User: The target is the sigma subunit of a bacterial DNA-directed RNA polymerase, from Sphingomonadales; the chain used may be just one domain of it. The binder is a 90-residue minibinder.

Target sequence: MDEVERRLASLLPRLRRFAHGLARSGPDADDLVQAAAERMLKARDQWQPGTHFEAWAYRVVRNLWIDTARSRQRREAVHAPEEQGMQVGVAGDAEARVELSYLMRALDRLPDEQREAVVLVMIEGKSYAEAAEVLEVPMGTLTSRLVRGRQALMAAVEA

Starting binder sequence: MTPEEINEKIDFIMAEAIKLAREGSEKGKDKDEIMKNFRGLLKKARQMDKEFVEALEEDDEEEWEKFEEKFEEKFADAKEKIEDFRELVE

The predicted pose of the binder on its target:
Amino acid sequence: MDEVERRLASLLPRLRRFAHGLARSGPDADDLVQAAAERMLKARDQWQPGTHFEAWAYRVVRNLWIDTARSRQRREAVHAPEEQGMQVGVAGDAEARVELSYLMRALDRLPDEQREAVVLVMIEGKSYAEAAEVLEVPMGTLTSRLVRGRQALMAAVEA
Amino acid sequence: MTPEEINEKIDFIMAEAIKLAREGSEKGKDKDEIMKNFRGLLKKARQMDKEFVEALEEDDEEEWEKFEEKFEEKFADAKEKIEDFRELVE
């Protein structure tokens, strides 16, 4: 097993958690992680040893998610929103995790740019600097996205 | 303190609360205790953020200094509650 495969295997649980924070459904998140892993293995020569493998991995997931979100926006603009059978959530077991479920639904309602910033800092525990590196944005842009996203989450949890 | 530093501290409280609630749930800890601690920290973070925004809108140096002192006390208290929560989870 080469170095990229070994590092990827150890990072997969965190990449899956990150993907679940970005994607609005579990199956989409799993597809995202699988596609990201395939991309990284095919492009292993693009990662330079001694650089931040973790930042590269998170960026691959994020960039694939942006491509997916862009495609989804086009389909939704052409078609009226359809009843997806957003499954009538069975409230039973979900009650045990109600507060965390509200947080996840609030994440789904954030604009994409705010959601990715919030997920990196509040779910994945990245510093502002690490998150700005992944997103390739200035610190001020990251901070503005975080403030707005945080406030939206707080409002959703309070309600 | 700068507004950016205040934002970072509020985000830290939120991130730790979420991390500990998730870990506690995964380990099968007492759900009522986990959610009590989680909600308490989020409520504190919301109040601290609300006061921060109000202090910025006041745009008064004396009121800002009062806010800073109060914020530091609440942050120290929040860190203490985070440690209590961590001990419960770990």

Structures and outcomes alike are computed, not measured: each effect is read from a predicted complex, judged at its interface. The starting design is the first incumbent. What happens with Asn7Arg, on the binder's helix 1?

Advisor: Asn7Arg is predicted to be very harmful, so the starting design remains the incumbent. In that design, the binder's Asn7 hydrogen-bonds to the target's Arg150. In the variant, Arg7 lies against the target's Tyr128 instead, the hydrogen bond is gone, and two positive charges sit near each other. Nearby, the binder's Ile10 loses its contact with Arg150, while Arg22 gains one with the target's Leu100. Repulsion between Arg7 and Arg150 probably accounts for much of the loss.

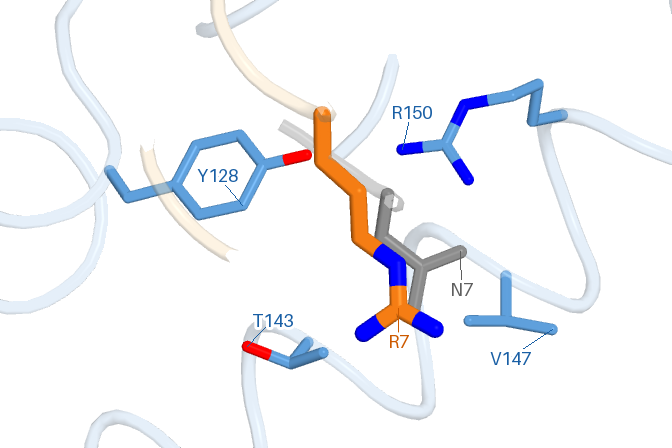
Asn7Arg, with the old side chain in gray, the new one in orange, and the target's Tyr128, Thr143, Val147 and Arg150 in blue. Throughout, dashed lines are the polar contacts of just the one model drawn; a bond that most other predictions lack is treated as absent in the text.

User: Now helix 2. Met35 rests against the target's Glu99. What does Met35Leu do?

Advisor: It is predicted to be harmless, with no real change in affinity, and the incumbent stays. Leu35 touches Glu99 just as Met35 does, and no other contact shifts. One uncharged, greasy side chain has been exchanged for another of similar size, which likely explains why so little happens. Neither has a polar group to offer the negatively charged Glu99.

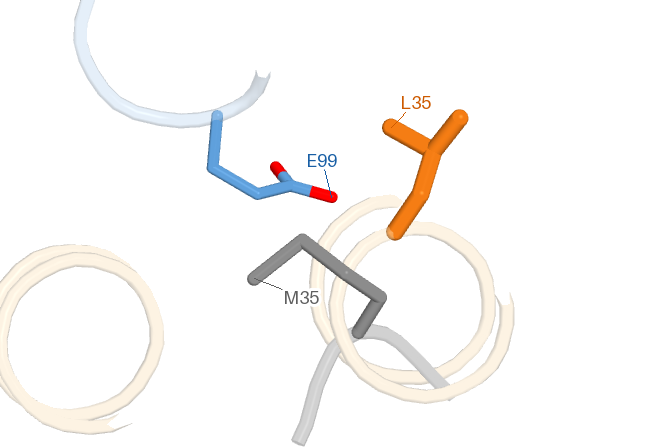
Met35Leu beside the target's Glu99.

User: Near the start of helix 1, Glu4 makes only slight contact with the target's Tyr128, Met139 and Thr143. How does Glu4Ile fare?

Advisor: Predicted affinity increases clearly, and this variant becomes the new incumbent, so every later replacement is made with Ile4 in place. Ile4 now rests firmly against Tyr128, where Glu4 had only grazed it. Two neighbors on the binder change as well: the backbone of Asn7 forms a hydrogen bond to Tyr128, and Asp11 comes into closer contact with the target's Arg150. A plausible reason is that a greasy side chain suits the face of an aromatic ring better than a charged one does.

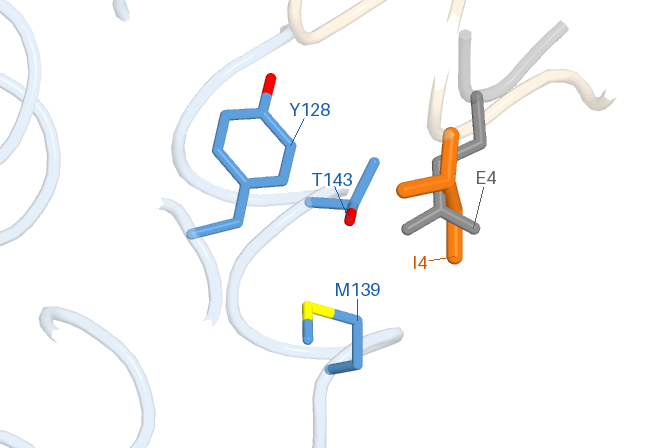
Glu4Ile near the target's Tyr128, Met139 and Thr143.

User: Further along helix 1 is Met14, which touches the target's Met122, Arg150 and Met154. What about Met14Asp?

Advisor: This one is predicted to be very harmful, and the incumbent with Ile4 stands. The model no longer settles on a reliable way for the two proteins to dock, so there are no new contacts to describe. What is lost is a long, flexible, nonpolar side chain lying between two target methionines. Asp14 is shorter and charged, and it probably pays a price for being placed beside those methionines. Having Arg150 close by evidently does not make up for that in the prediction.

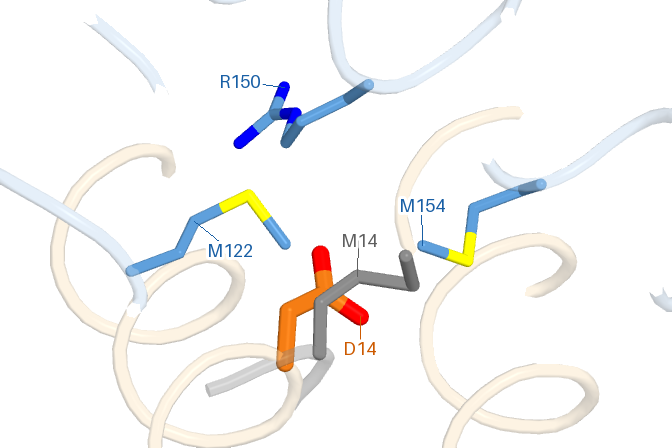
Met14Asp in the neighborhood of the target's Met122, Arg150 and Met154.

User: Arg22, toward the far end of helix 1, lies loosely near the target's Arg17, Met104 and Ile123. Does Arg22Gln matter?

Advisor: Hardly: it is predicted to be harmless, and the incumbent is unchanged. Gln22 settles against the target's Leu100, while the binder's Asp11 gives up some of its contact with Arg150, though not its salt bridge. Arg22 had only weak contacts to begin with and sat near a target residue of the same charge, so there was probably little to lose by removing it.

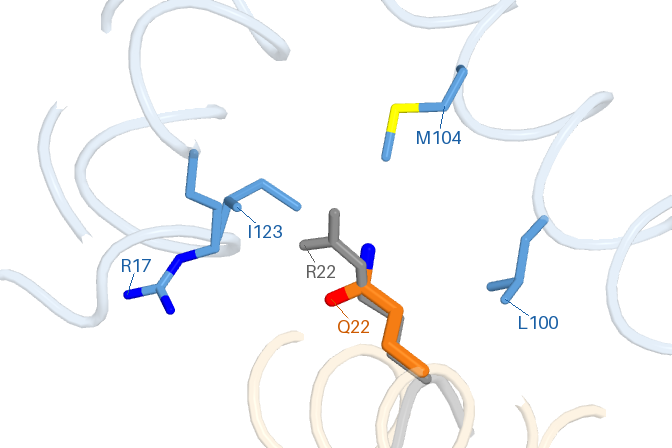
Arg22Gln among the target's Arg17, Leu100, Met104 and Ile123.

User: Asp11 is in the middle of the helix 1 contacts, facing the target's Met122, Tyr128 and Arg150. What does Asp11Phe do?

Advisor: Predicted affinity decreases sharply, and the incumbent holds. Asp11 does several jobs at once: it forms a salt bridge with Arg150, hydrogen-bonds to Tyr128 and touches Met122. With Phe11, the prediction offers no dependable docked arrangement. Phenylalanine could in principle lie against Met122 or Tyr128, but it has no negative charge to pair with Arg150, and that missing charge is the likeliest cause.

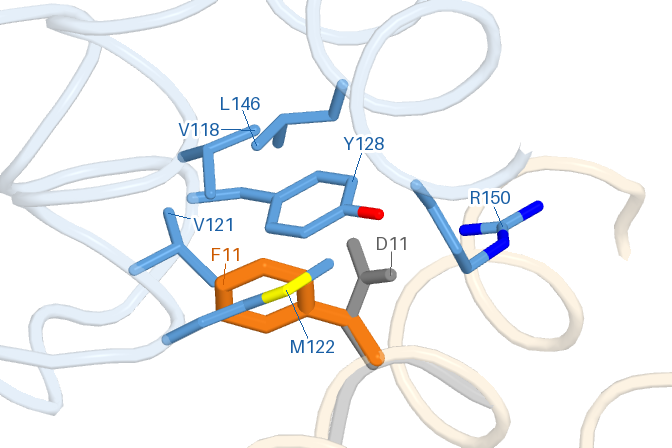
Asp11Phe, laid onto the earlier design's pose, with the target's Val118, Val121, Met122, Tyr128, Leu146 and Arg150.

User: Helix 2 has an acid of its own, Asp49, which reaches the target's Arg150, Gln151 and Met154. And Asp49Met?

Advisor: Asp49Met is predicted to be very harmful as well, so the incumbent remains. Asp49 makes a salt bridge with Arg150 and a hydrogen bond to Gln151, and also rests against Met154. The variant again leaves the model without a trustworthy pose. Met49 might have suited Met154, but it can replace neither the charge pairing nor the hydrogen bond, which is probably why the swap costs so much.

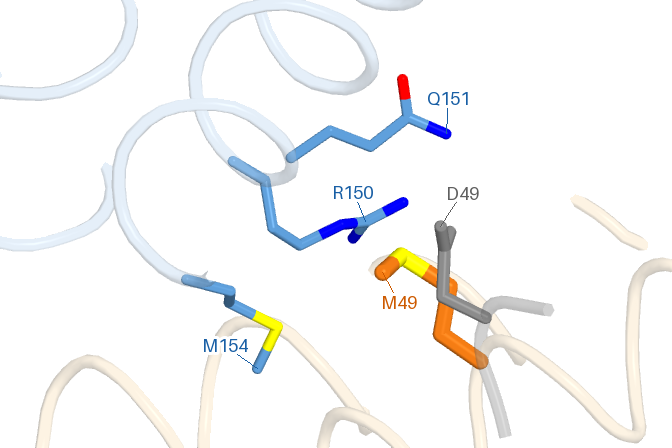
Asp49Met near the target's Arg150, Gln151 and Met154.

User: Back to position 7. In the incumbent, Asn7 hydrogen-bonds to Arg150 through its side chain and to Tyr128 through its backbone, and it also touches Tyr128 and Thr143. What about Asn7His?

Advisor: It is predicted to be harmful, though less so than Asn7Arg was against its own incumbent. The incumbent is kept. His7 still hydrogen-bonds to Arg150 and still touches Tyr128, and it picks up the target's Val147. It loses the backbone hydrogen bond to Tyr128 and the contact with Thr143, and across the interface the binder's Asp49 drops its hydrogen bond to Gln151. Histidine is bulkier than asparagine, and fitting it in may be what disturbs these neighboring contacts.

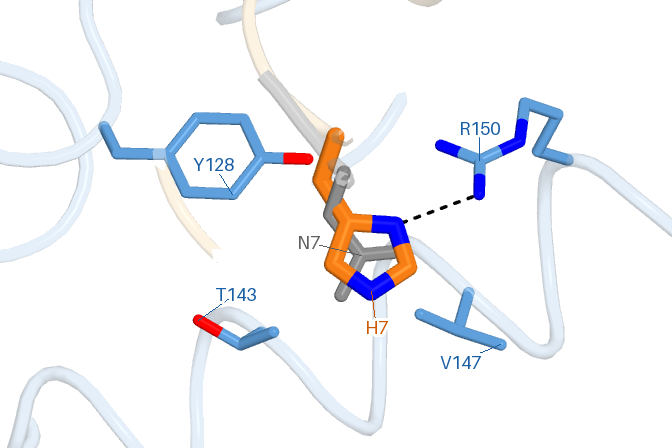
Asn7His facing the target's Tyr128, Thr143, Val147 and Arg150.

User: Position 22 again, this time with the charge reversed: Arg22Glu?

Advisor: No meaningful change in affinity is predicted. The replacement is harmless, and the incumbent stays in place. On paper the contacts improve, since Glu22 forms a salt bridge with the target's Arg17 and rests against Leu100, where Arg22 had only loose contacts. That the outcome does not follow suggests that this spot carries little weight in the prediction, even when opposite charges are paired.

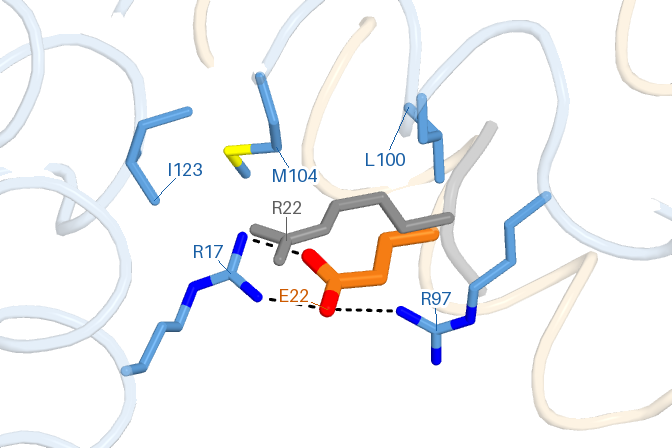
Arg22Glu with the target's Arg17, Arg97, Leu100, Met104 and Ile123.

User: Ser25, one turn further along helix 1, only brushes the target's Arg97. What does Ser25Ala change?

Advisor: Very little; it is predicted to be harmless, and the incumbent is untouched. Ala25 also makes only glancing contact, now spread over the target's Ala96, Arg97 and Leu100. Both side chains are small and neither reaches far into the target, so a flat result is unsurprising.

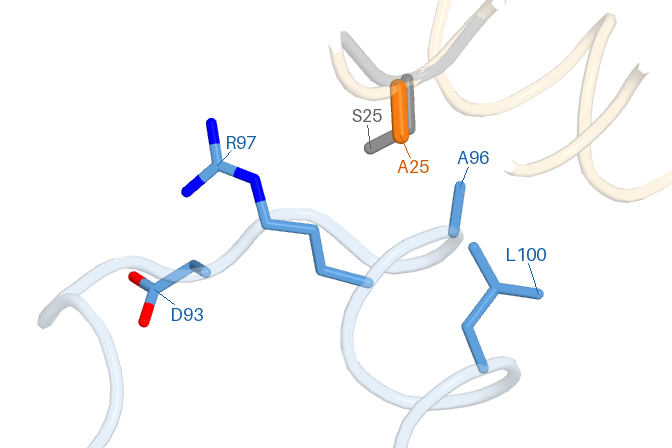
Ser25Ala near the target's Asp93, Ala96, Arg97 and Leu100.

User: One more at position 22: Arg22Phe, which puts a large aromatic ring there?

Advisor: This variant too is predicted to be harmless, and the incumbent does not change. Phe22 lies against Leu100 and Met104, a firmer nonpolar contact than Arg22 had. Even so, predicted affinity stays level. Neutral polar, negative and aromatic side chains have now all given the same answer here, which points to a tolerant position at which added contacts bring no predicted gain.

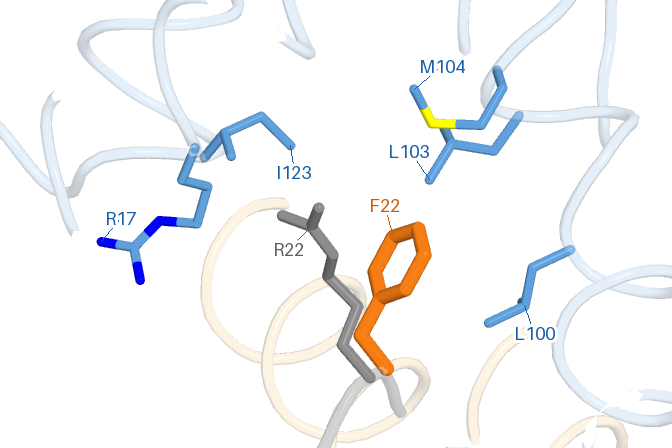
Arg22Phe beside the target's Arg17, Leu100, Leu103, Met104 and Ile123.

User: Ile4 rests on Tyr128 in the incumbent. What if it becomes larger and aromatic, as Ile4Trp?

Advisor: Predicted affinity decreases, and the incumbent keeps Ile4. Trp4 actually touches more of the target, reaching Met139 and Thr143 as well as Tyr128, and the backbone of the binder's Glu8 gains a hydrogen bond to Tyr128. The one listed loss is Asp11's closer contact with Arg150. These contacts do not really explain the drop. The safe reading is that more contact at one position need not mean stronger predicted binding.

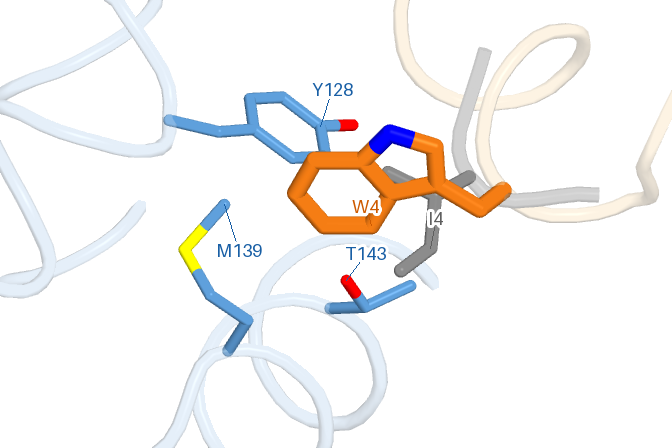
Ile4Trp against the target's Tyr128, Met139 and Thr143.

User: Ala15 sits beside the target's Met122 on helix 1. How does Ala15Leu do?

Advisor: It is predicted to be very harmful, and the incumbent stays. Ala15 is a small side chain resting against Met122. Once it is enlarged to leucine, the model finds no pose it can rely on. Both residues are nonpolar, so polarity is not the obvious problem. Size is the better suspect: there may be no room for a larger side chain where the helix runs this close to the target.

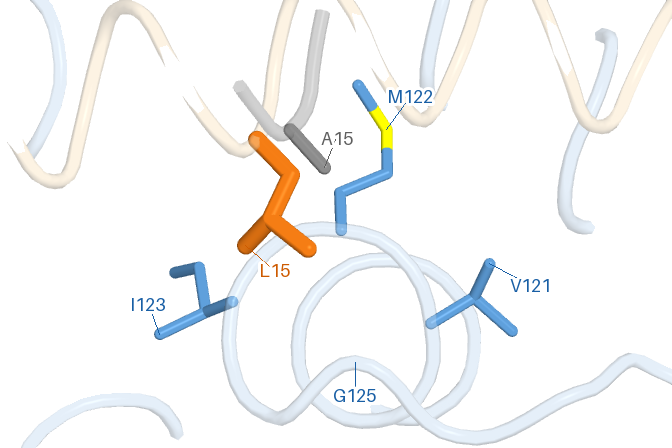
Ala15Leu near the target's Val121, Met122, Ile123 and Gly125.

User: On helix 2, Arg46 forms a salt bridge with the target's Glu158 and touches Met154. What does Arg46Lys do?

Advisor: It is predicted to be harmless, and the incumbent is retained. Lys46 keeps the salt bridge with Glu158 and the contact with Met154. The only listed loss is elsewhere, where the binder's Asp11 no longer touches Met122. Both side chains are long and positively charged, so either can probably do the same work opposite Glu158.

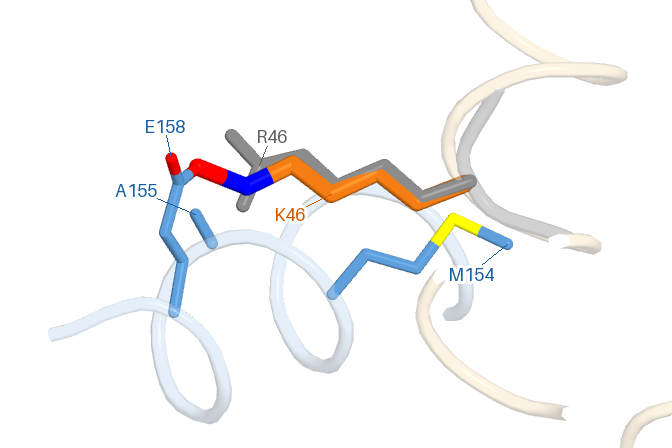
Arg46Lys with the target's Met154, Ala155 and Glu158.

User: Back to position 35, where Met35 touches the target's Ala96 in the incumbent. What about Met35Asn?

Advisor: Met35Asn is predicted to be helpful, with a clear gain in affinity, and it becomes the new incumbent, carrying both Ile4 and Asn35. Asn35 lies against Glu99 rather than Ala96. Two contacts disappear on helix 1, Asp11 with Met122 and Met14 with Arg150, yet the overall prediction still improves. Leucine also touched Glu99 and changed nothing, so contact alone is not the answer; a polar side chain may simply suit this charged neighbor better.

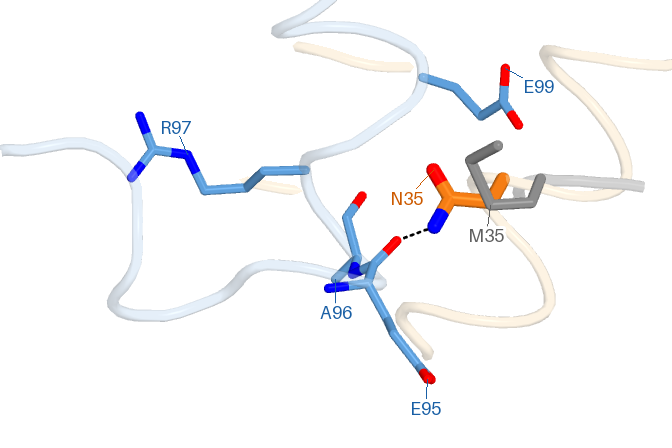
Met35Asn near the target's Glu95, Ala96, Arg97 and Glu99.

User: Where does that leave the design?

Advisor: That last incumbent is the best design overall. It differs from the start by two replacements, Glu4Ile and Met35Asn, and its predicted affinity is far higher than the starting design's.

Final binder sequence: MTPIEINEKIDFIMAEAIKLAREGSEKGKDKDEINKNFRGLLKKARQMDKEFVEALEEDDEEEWEKFEEKFEEKFADAKEKIEDFRELVE

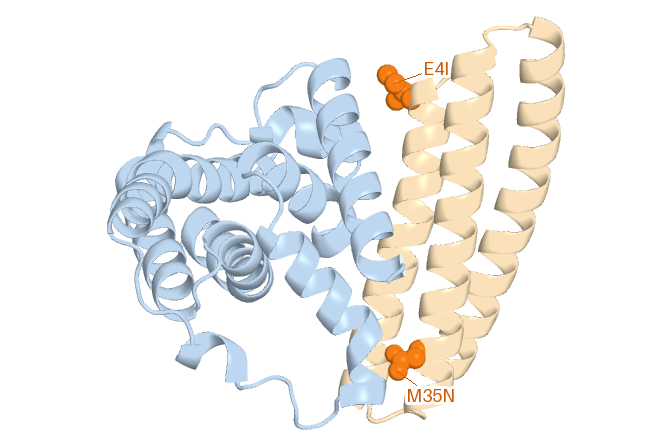
The whole final complex, with the target in pale blue, the binder in pale orange, and the side chains that differ from the start as orange spheres.

User: So what does this target want from a binder?

Advisor: Above all, the predictions favor negative charge facing the target's Arg150. Asp11 and Asp49 both pair with it, from different helices, and losing either for a nonpolar side chain is very costly. Position 7, also next to Arg150, favors the compact, polar Asn: His is worse, and the positively charged Arg much worse.

Around these charges, the target offers nonpolar ground. Position 4 favors a mid-sized greasy side chain against Tyr128, with Ile ahead of both Glu and Trp. Position 14 favors a flexible nonpolar one near Met122 and Met154, and an acid there is very harmful. Position 15 should stay small, since Leu is already too much. Ile18 and Phe38 also rest on nonpolar target residues, including Leu100, but no replacement tests them.

On helix 2, position 46 wants a positive charge opposite Glu158, and Arg or Lys will do. Arg39 forms a salt bridge with Glu99, though it too is untested. Position 35 favors polar Asn over Met, while Leu merely matches Met.

Positions 22 and 25 tolerate every change tried, so they are poor places to look for predicted gains. The things to avoid are positive charge beside Arg150, loss of either key acid, and extra bulk where the helix runs close to the target.